The target was a bacterial endonuclease/exonuclease/phosphatase domain-containing protein.

Target sequence: MFSVTTFNIRFDDTSERKKSWELRKTLTKSLLDKYQWDFMGVEEPLLPQMLDMKAMLDWDYFGVGRDDGLEKGEFTAVFYNSTRFTLLQEGHFWLSDTPDVPSIHSTAMFPRICVWGKFADSDGKQFYLFNTHLDHISEEARLFASQLLLKKAAIIAENSPVIVLGDFNTQPNTPTYNYITEKYQDAQLISQKPAKGPTGCFHDFHPLRPENELEKIDYIFVSNEFQVNTYETIVDEVDGFSASDHFPVTANLDWK

Starting minibinder sequence: MSLHDDVFTDEEKLERLQKLAEKAGGKPSERAMIAYTARFFAKRVPDDPELQARFLKLAKELE

Modelled complex:
Amino acid sequence: MFSVTTFNIRFDDTSERKKSWELRKTLTKSLLDKYQWDFMGVEEPLLPQMLDMKAMLDWDYFGVGRDDGLEKGEFTAVFYNSTRFTLLQEGHFWLSDTPDVPSIHSTAMFPRICVWGKFADSDGKQFYLFNTHLDHISEEARLFASQLLLKKAAIIAENSPVIVLGDFNTQPNTPTYNYITEKYQDAQLISQKPAKGPTGCFHDFHPLRPENELEKIDYIFVSNEFQVNTYETIVDEVDGFSASDHFPVTANLDWK
Amino acid sequence: MSLHDDVFTDEEKLERLQKLAEKAGGKPSERAMIAYTARFFAKRVPDDPELQARFLKLAKELE
């Protein structure tokens, strides 16, 4: 069994000192030390935040900055437990009509990427993991992105097992969600044990707000080769402060 | 929400938000998110009060 997590870190917005990475990075480290997730898909960290998290975990990662496919802009990335899993291949593409070069879809505000890795476990079982962060404004942009992602996943992964996770900026029963769930299963809905914590994960730096004010916009989708043993929205806090404006969401997976 | 970017000039950000607002029409959630984004950018152009006012005007029109 192994854990997969998506965690929007919130970029280091120095214009709002109370929400700066400097104040949040100790809380982030506390979560990473406590949970030791085997795979952590991250969205929004800038390069300095990526370097800090690499030092905290002492793990390998892959992923890129969305502005240039190198180190500029917000990263989409995956940290992984390299003592348990071997990275065999990796790549990324832009969620646009020109996926091979830095680009922005006509209905999106910013460049958006998907990063992916091919992995083998210690038994040699292979799977693909995709992490993404979709447009925050346009459902049309998000639907286009999900269509492109699933098309790319079918070409890249063929008949292999697939995990698709990240910040989709869309709620259940939207066109984007419904399109993805025609192919892949929402881990929160199929977990063998009842899902732990709130349904929603986005709290906008208000982790104590009522559950009905939380938004479900981060997802872990799995192909049918995976059993979801547990699913949890991680609501842990230190001294009443949050590590991000999102709760991490995590699933414990096994092979069927 | 992901708002960090060096791809556009501030004027280009406004023009892109205006174009997205036209495409959004009356859709409440898209209008709200465009207004939020416009207010975010307005805070980051304090040395250009004319451009700042144009961002805030767009936000007010959508709210």

Every structure and binding outcome described here was predicted by computation, and none was measured.

For H to Y at binder position 4, the model expected binding to hold. H4, in the binder's N-terminal loop, lay against target F11, L46 and E74 and made backbone hydrogen bonds to R66 and E74. Tyrosine preserved all of these and also reached target G73, while binder R16 gained a hydrogen bond to the backbone of target M109. One ring apparently served as well as the other, and the starting design remained the running best.

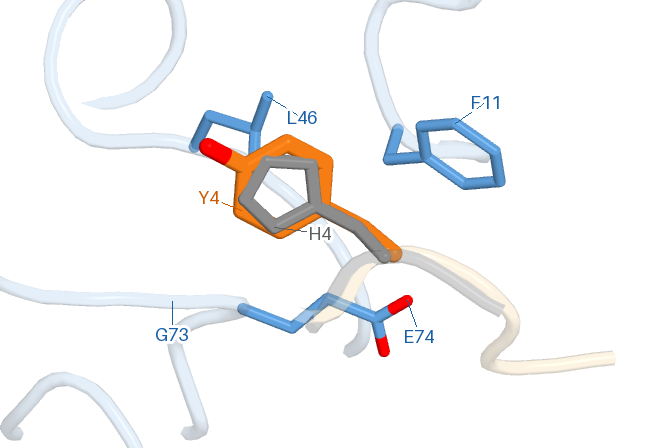
H to Y at binder position 4, with the old side chain in gray, the new one in orange, and target F11, L46, G73 and E74 in blue. Only one of the repeated predictions is pictured each time, with dashes for its possible hydrogen bonds; a bond that most other predictions lack is treated as absent in the text.

A variant with R to F at position 16 and M to I at position 33 was predicted to associate far less readily than the running best. In the binder's first helix, R16 had hydrogen-bonded to the backbone of target H105 and A108 and rested on M109; in the second, M33 had touched target H136 and I137. The variant could not be placed reliably and was discarded. Phenylalanine cannot supply arginine's side-chain hydrogen bonds, a plausible cause, although the two mutations were not separated.

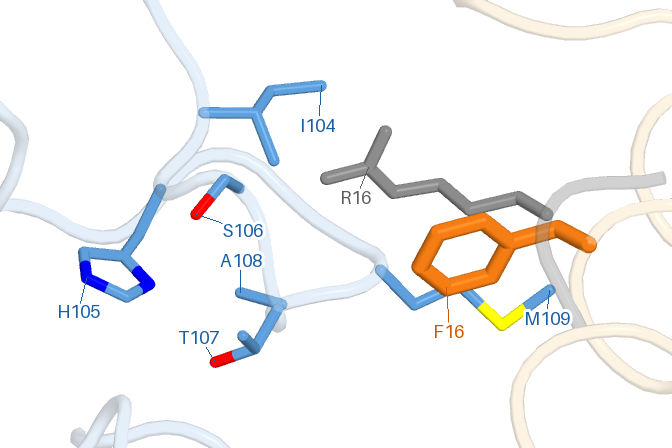
R to F at binder position 16, beside target residues I104 to M109.

With H to R at position 4 and L to F at position 17 in place, predicted binding fell sharply. Binder R4 found no lasting partner where histidine had been well seated, and neighbouring L3 lost its backbone hydrogen bond to target E74. In the first helix, F17 kept leucine's contact with target M109 and added F110, but binder F41 lost M109. Loosening of the N-terminal loop may explain the decline, though either mutation could have contributed. Neither was kept.

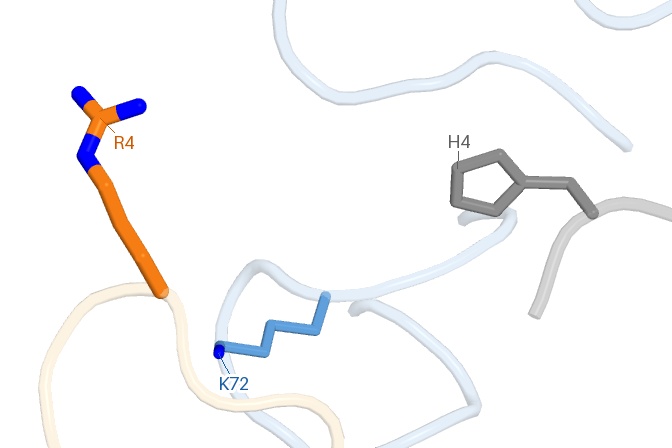
H to R at binder position 4 near target K72, with the old binder superimposed on the new pose.

For L to R at position 3 together with T to R at position 37, the model expected binding to fall steeply. Binder L3 had lain against target F11 and H136 and bonded through its backbone to E74, whereas R3 held no consistent contact. R37, in the second helix, retained threonine's hydrogen bond to target H136, but binder M1 lost H136 and S2 lost hydrogen bonds to target R66 and E74. Long, charged side chains may fit poorly around these target rings. The pair was dropped.

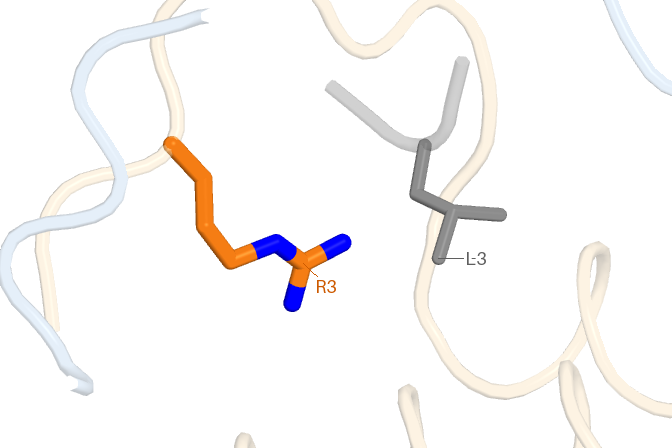
L to R at binder position 3, with the old binder superimposed on the new pose and no target residue near enough to draw.

The variant with L to D at position 17 was predicted to associate much less readily than the running best. Binder L17 had made a nonpolar contact with target M109, and with aspartate there the model found no dependable arrangement of the complex. A short carboxylate is costly to remove from water and offers methionine little hydrophobic surface, which probably accounted for the loss. Leucine was retained.

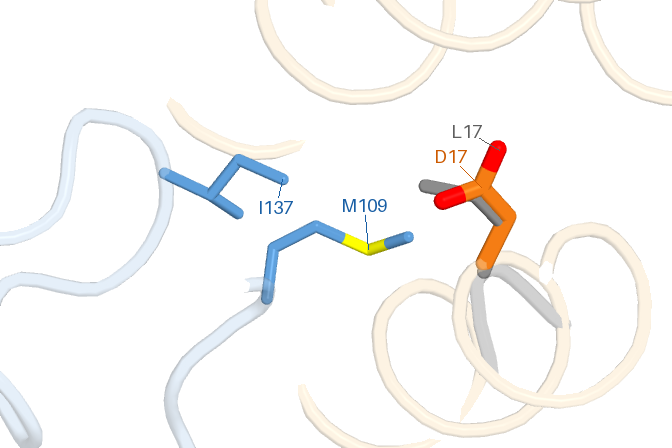
L to D at binder position 17 near target M109 and I137, with the variant superimposed on the earlier design's pose.

With R to N at position 44 in place, modelled binding stayed level. Binder R44, in the second helix, had formed a salt bridge with target D13 and a hydrogen bond with S15, while the shorter asparagine only grazed S15. Those polar contacts may have been worth little, or their loss may have been offset because binder D5 no longer lay close to the like charge of target D67. The running best was unchanged.

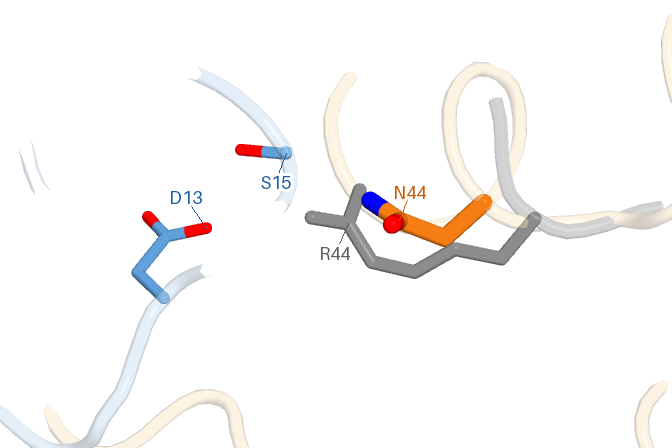
R to N at binder position 44, with target D13 and S15.

For K to Y at position 19 combined with E to D at position 30, the model expected binding to rise. Binder K19 had lacked a regular partner, but tyrosine reached from the first helix to hydrogen-bond with the backbone of target S106. In the second helix, D30 gave up glutamate's bond to the backbone of target E139 and merely brushed I137, S138 and E139. Binder K27 also gained a salt bridge with target E140, and binder S2 a contact with target H133. The tyrosine bond was a plausible source of the gain but was not tested alone. Both mutations entered the running best.

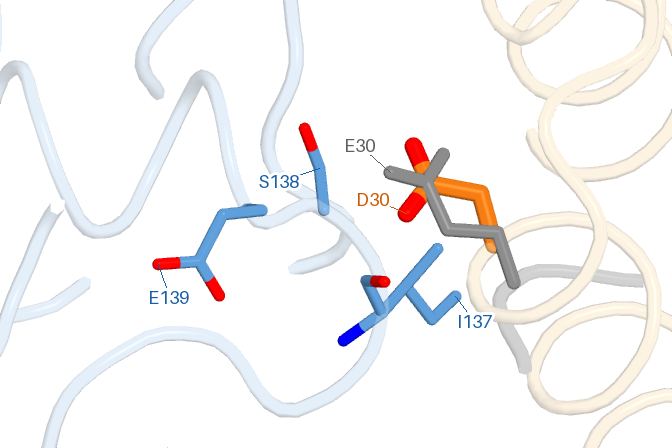
E to D at binder position 30, with target I137, S138 and E139.

The variant with M to R at position 1 was predicted to associate about as readily as the running best. Arginine kept the backbone hydrogen bond to target E44 and the contact with F202, and exchanged methionine's contact with H136 for a salt bridge with E215. The trade appeared to bring no net benefit, so methionine stayed.

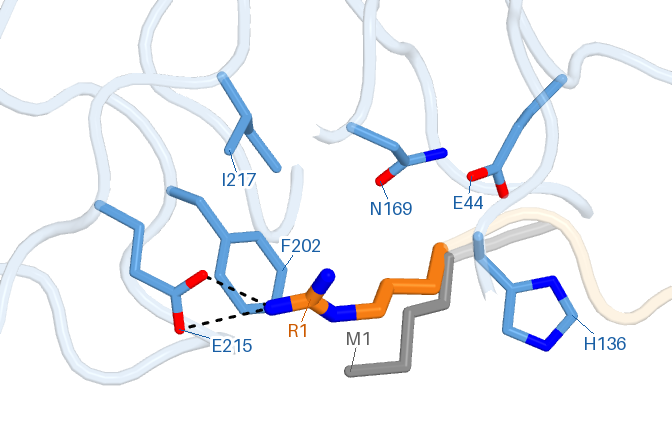
M to R at binder position 1, among target E44, H136, F202 and E215.

With D to E at position 30 and R to K at position 44 in place, predicted binding was essentially unchanged. Binder E30 recovered its hydrogen bond to the backbone of target E139. K44 still engaged target D13 and S15, but lacked both arginine's salt bridge with target E16 and its proximity to the like-charged R10. Binder M1 and S2, meanwhile, lost their backbone bonds to target E44. Gains and losses may have cancelled in this round, and neither mutation was adopted.

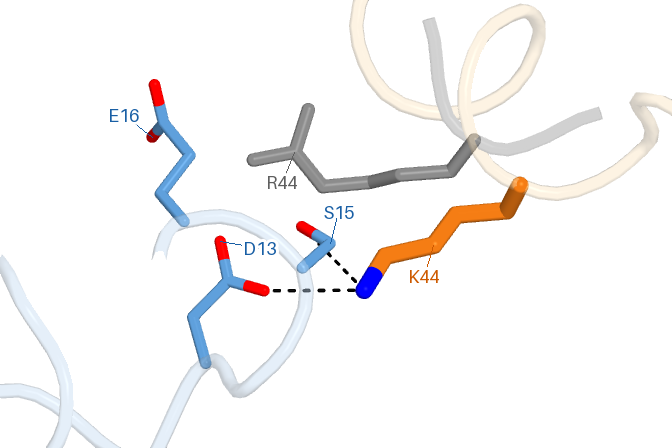
R to K at binder position 44, with target D13, S15 and E16.

For L to F at position 20 and M to F at position 33, the model expected a large fall in binding. Binder F20 kept leucine's contacts with target T107, A108 and M109 and added I137, while F33 retained target H136 but lost I137. Although new salt bridges formed elsewhere, binder R16 and Y19 lost their hydrogen bonds to the backbone of target H105 and S106, respectively. The added bulk may have shifted the first helix along this target loop. The pair was rejected.

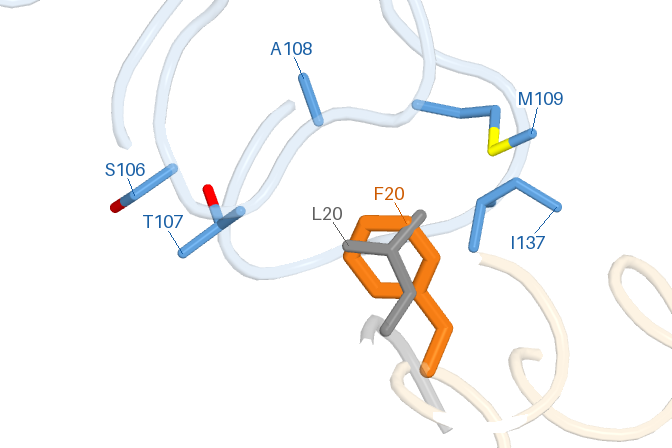
L to F at binder position 20, with target S106 to M109 and I137.

The variant with I to W at position 34 was predicted to associate far less readily than the running best. Like isoleucine, tryptophan rested on target I137 from the second helix, and it added a hydrogen bond to that residue's backbone. However, binder Y19 lost its bond to target S106, binder L20 lost target A108, and binder S2 lost target H133. The large indole seemed to gain a local contact at the expense of the wider fit, and isoleucine was kept.

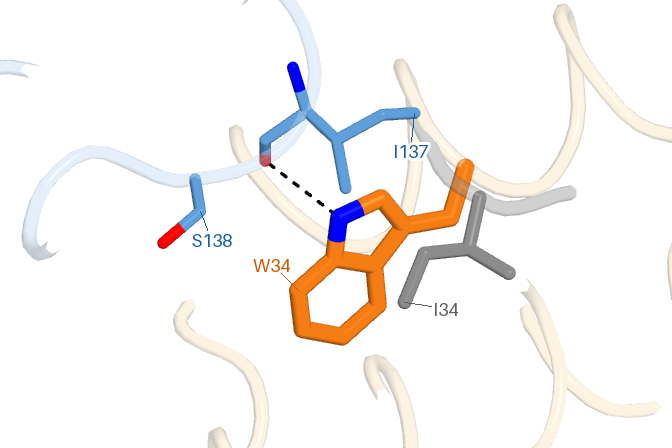
I to W at binder position 34, with target I137 and S138.

With S to G at position 2 in place, predicted binding rose. Serine had touched target E44 and H133 and hydrogen-bonded to R66, E74 and R112. Glycine preserved only the backbone bonds to target E44 and R66, but neighbouring binder M1 gained a backbone bond to target R112. The salt bridge between binder K27 and target E140 also lapsed. Glycine's small size and conformational freedom may have let the main chain settle more comfortably despite the contacts given up. This variant became the running best.

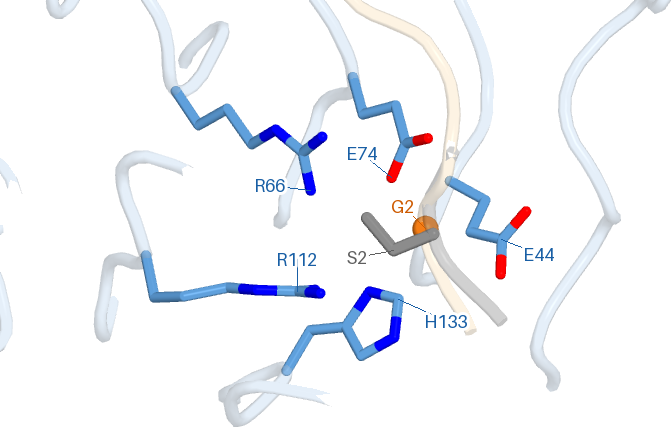
S to G at binder position 2, among target E44, R66, E74, R112 and H133.

For M to Y at position 1, the model expected binding to hold steady. Tyrosine reproduced methionine's backbone hydrogen bonds to target E44 and R112 and its contacts with H136 and F202. Together with the earlier arginine result, this suggested that the main chain mattered more here than the choice among large side chains. The mutation was not carried forward.

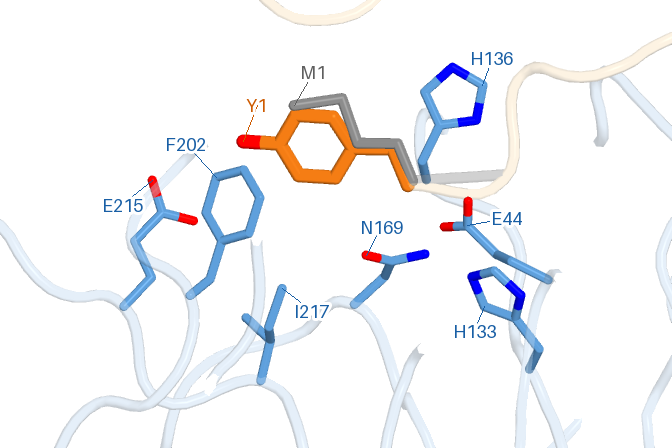
M to Y at binder position 1, among target E44, H133, H136 and F202.

A variant with H to M at position 4 and V to P at position 7 was predicted to associate less readily than the running best. Proline kept valine's contacts with target D67 and P111, but methionine maintained none of histidine's. Within the same loop, binder L3 lost its backbone bond to target E74 and binder D5 left target F110. Either the flexible methionine or proline's constraint on the backbone could have unsettled the loop. Both were set aside.

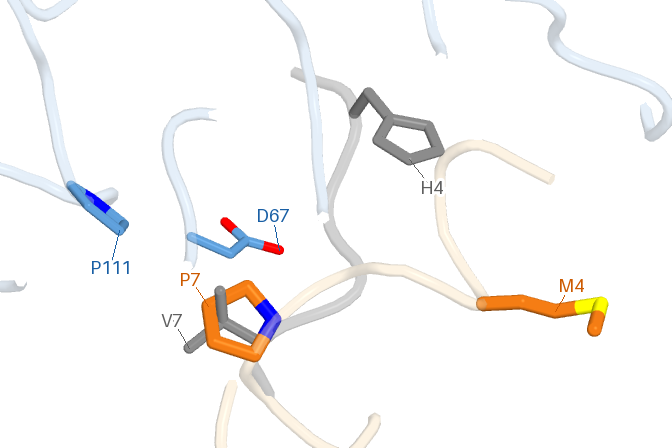
H to M at binder position 4 and V to P at position 7, with target D67 and P111 and the old binder superimposed on the new pose.

With L to Y at position 20 in place, computed binding dropped sharply. Binder L20 had fitted against target T107, A108 and M109, whereas the tyrosine variant yielded no trustworthy placement from which to read contacts. The result was consistent with the earlier round involving phenylalanine here, and suggested that this site had too little room for an aromatic ring. Leucine remained.

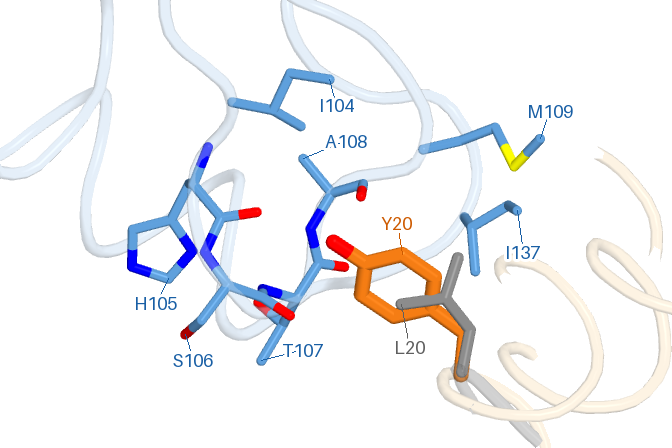
L to Y at binder position 20 near target I104 to M109 and I137, with the variant superimposed on the earlier design's pose.

For H to N at position 4, the model expected binding to hold. Asparagine matched histidine's contacts with target F11, L46 and E74, along with the backbone hydrogen bonds to R66 and E74. A ring therefore seemed unnecessary, provided that the side chain left the loop's backbone seated. The running best kept histidine.

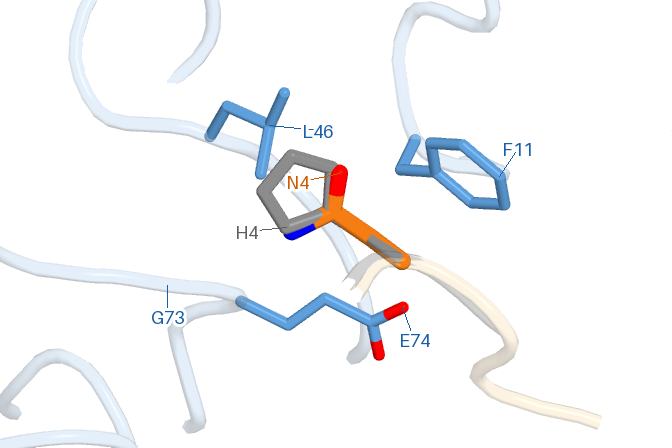
H to N at binder position 4, with target F11, L46, G73 and E74.

The variant with D to S at position 5 was predicted to associate more readily than the running best. Serine kept aspartate's contact with target F110 and added a hydrogen bond to D67. Binder D6 also gained a backbone bond to target D67, and binder F8 and K13 met target F110 and M109, respectively, although binder F41 lost M109. A neutral hydroxyl probably suited the acidic D67 better than a second carboxylate had. The mutation was carried forward.

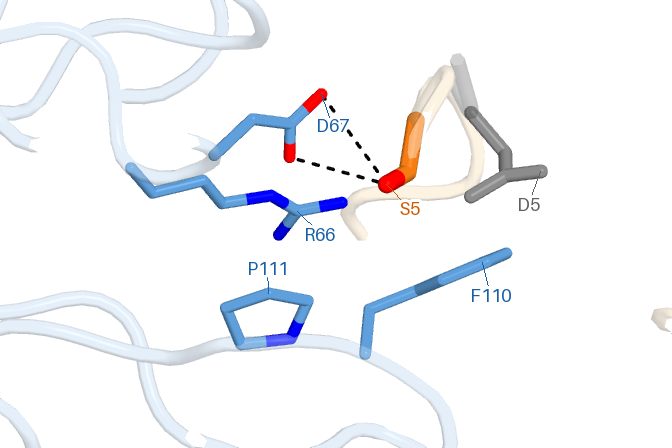
D to S at binder position 5, with target R66, D67, F110 and P111.

With K to V at position 13 in place, predicted binding stayed level. Valine touched target M109 from the first helix as lysine had, suggesting that this contact needed hydrocarbon surface more than charge. In the binder's loop, L3 gained target F11 and D6 reached target K72 and G73, while S5 lost its bond to target D67 and V7 left target P111. The mutation was not adopted.

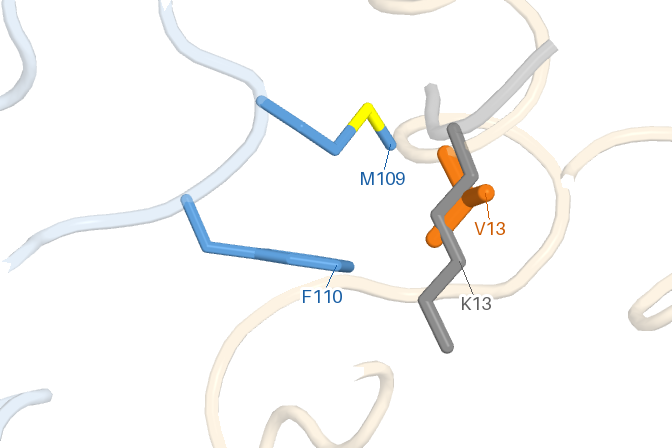
K to V at binder position 13, with target M109 and F110.

The best design overall carried S to G at position 2, D to S at position 5, K to Y at position 19 and E to D at position 30. It was predicted to bind far better than the starting design, and its interface was modelled with confidence.

Final sequence: MGLHSDVFTDEEKLERLQYLAEKAGGKPSDRAMIAYTARFFAKRVPDDPELQARFLKLAKELE

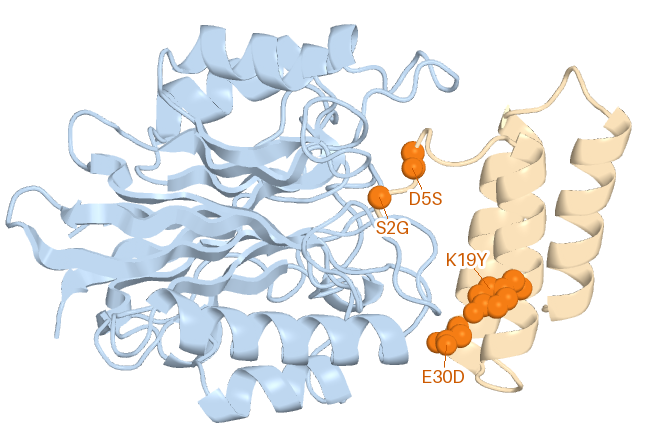
The whole final complex, with the target in pale blue, the binder in pale orange and the side chains that differ from the start as orange spheres.

Taken together, the predictions favored a binder whose first four residues laid their backbone against target E44, R66, E74 and R112. Glycine was preferred to serine at position 2, and serine to aspartate at position 5, beside the acidic target D67. Position 1 accepted methionine, arginine or tyrosine, and position 4 accepted histidine, tyrosine or asparagine. Variants that detached this loop were disfavored, namely those with arginine at position 3 or 4 or methionine at position 4, although each carried a second mutation.

In the helices, the predictions favored leucine at binder positions 17 and 20 against target M109, with R16 and Y19 donating hydrogen bonds to the nearby target backbone. The preferred designs also kept the moderately sized, nonpolar M33 and I34 against target I137, and T37 bonded to target H136, while binder positions 13 and 44 tolerated the substitutions tried. The clearest things to avoid were a carboxylate at position 17 and bulky aromatic side chains at positions 20 and 34, even where a larger residue offered an additional local contact.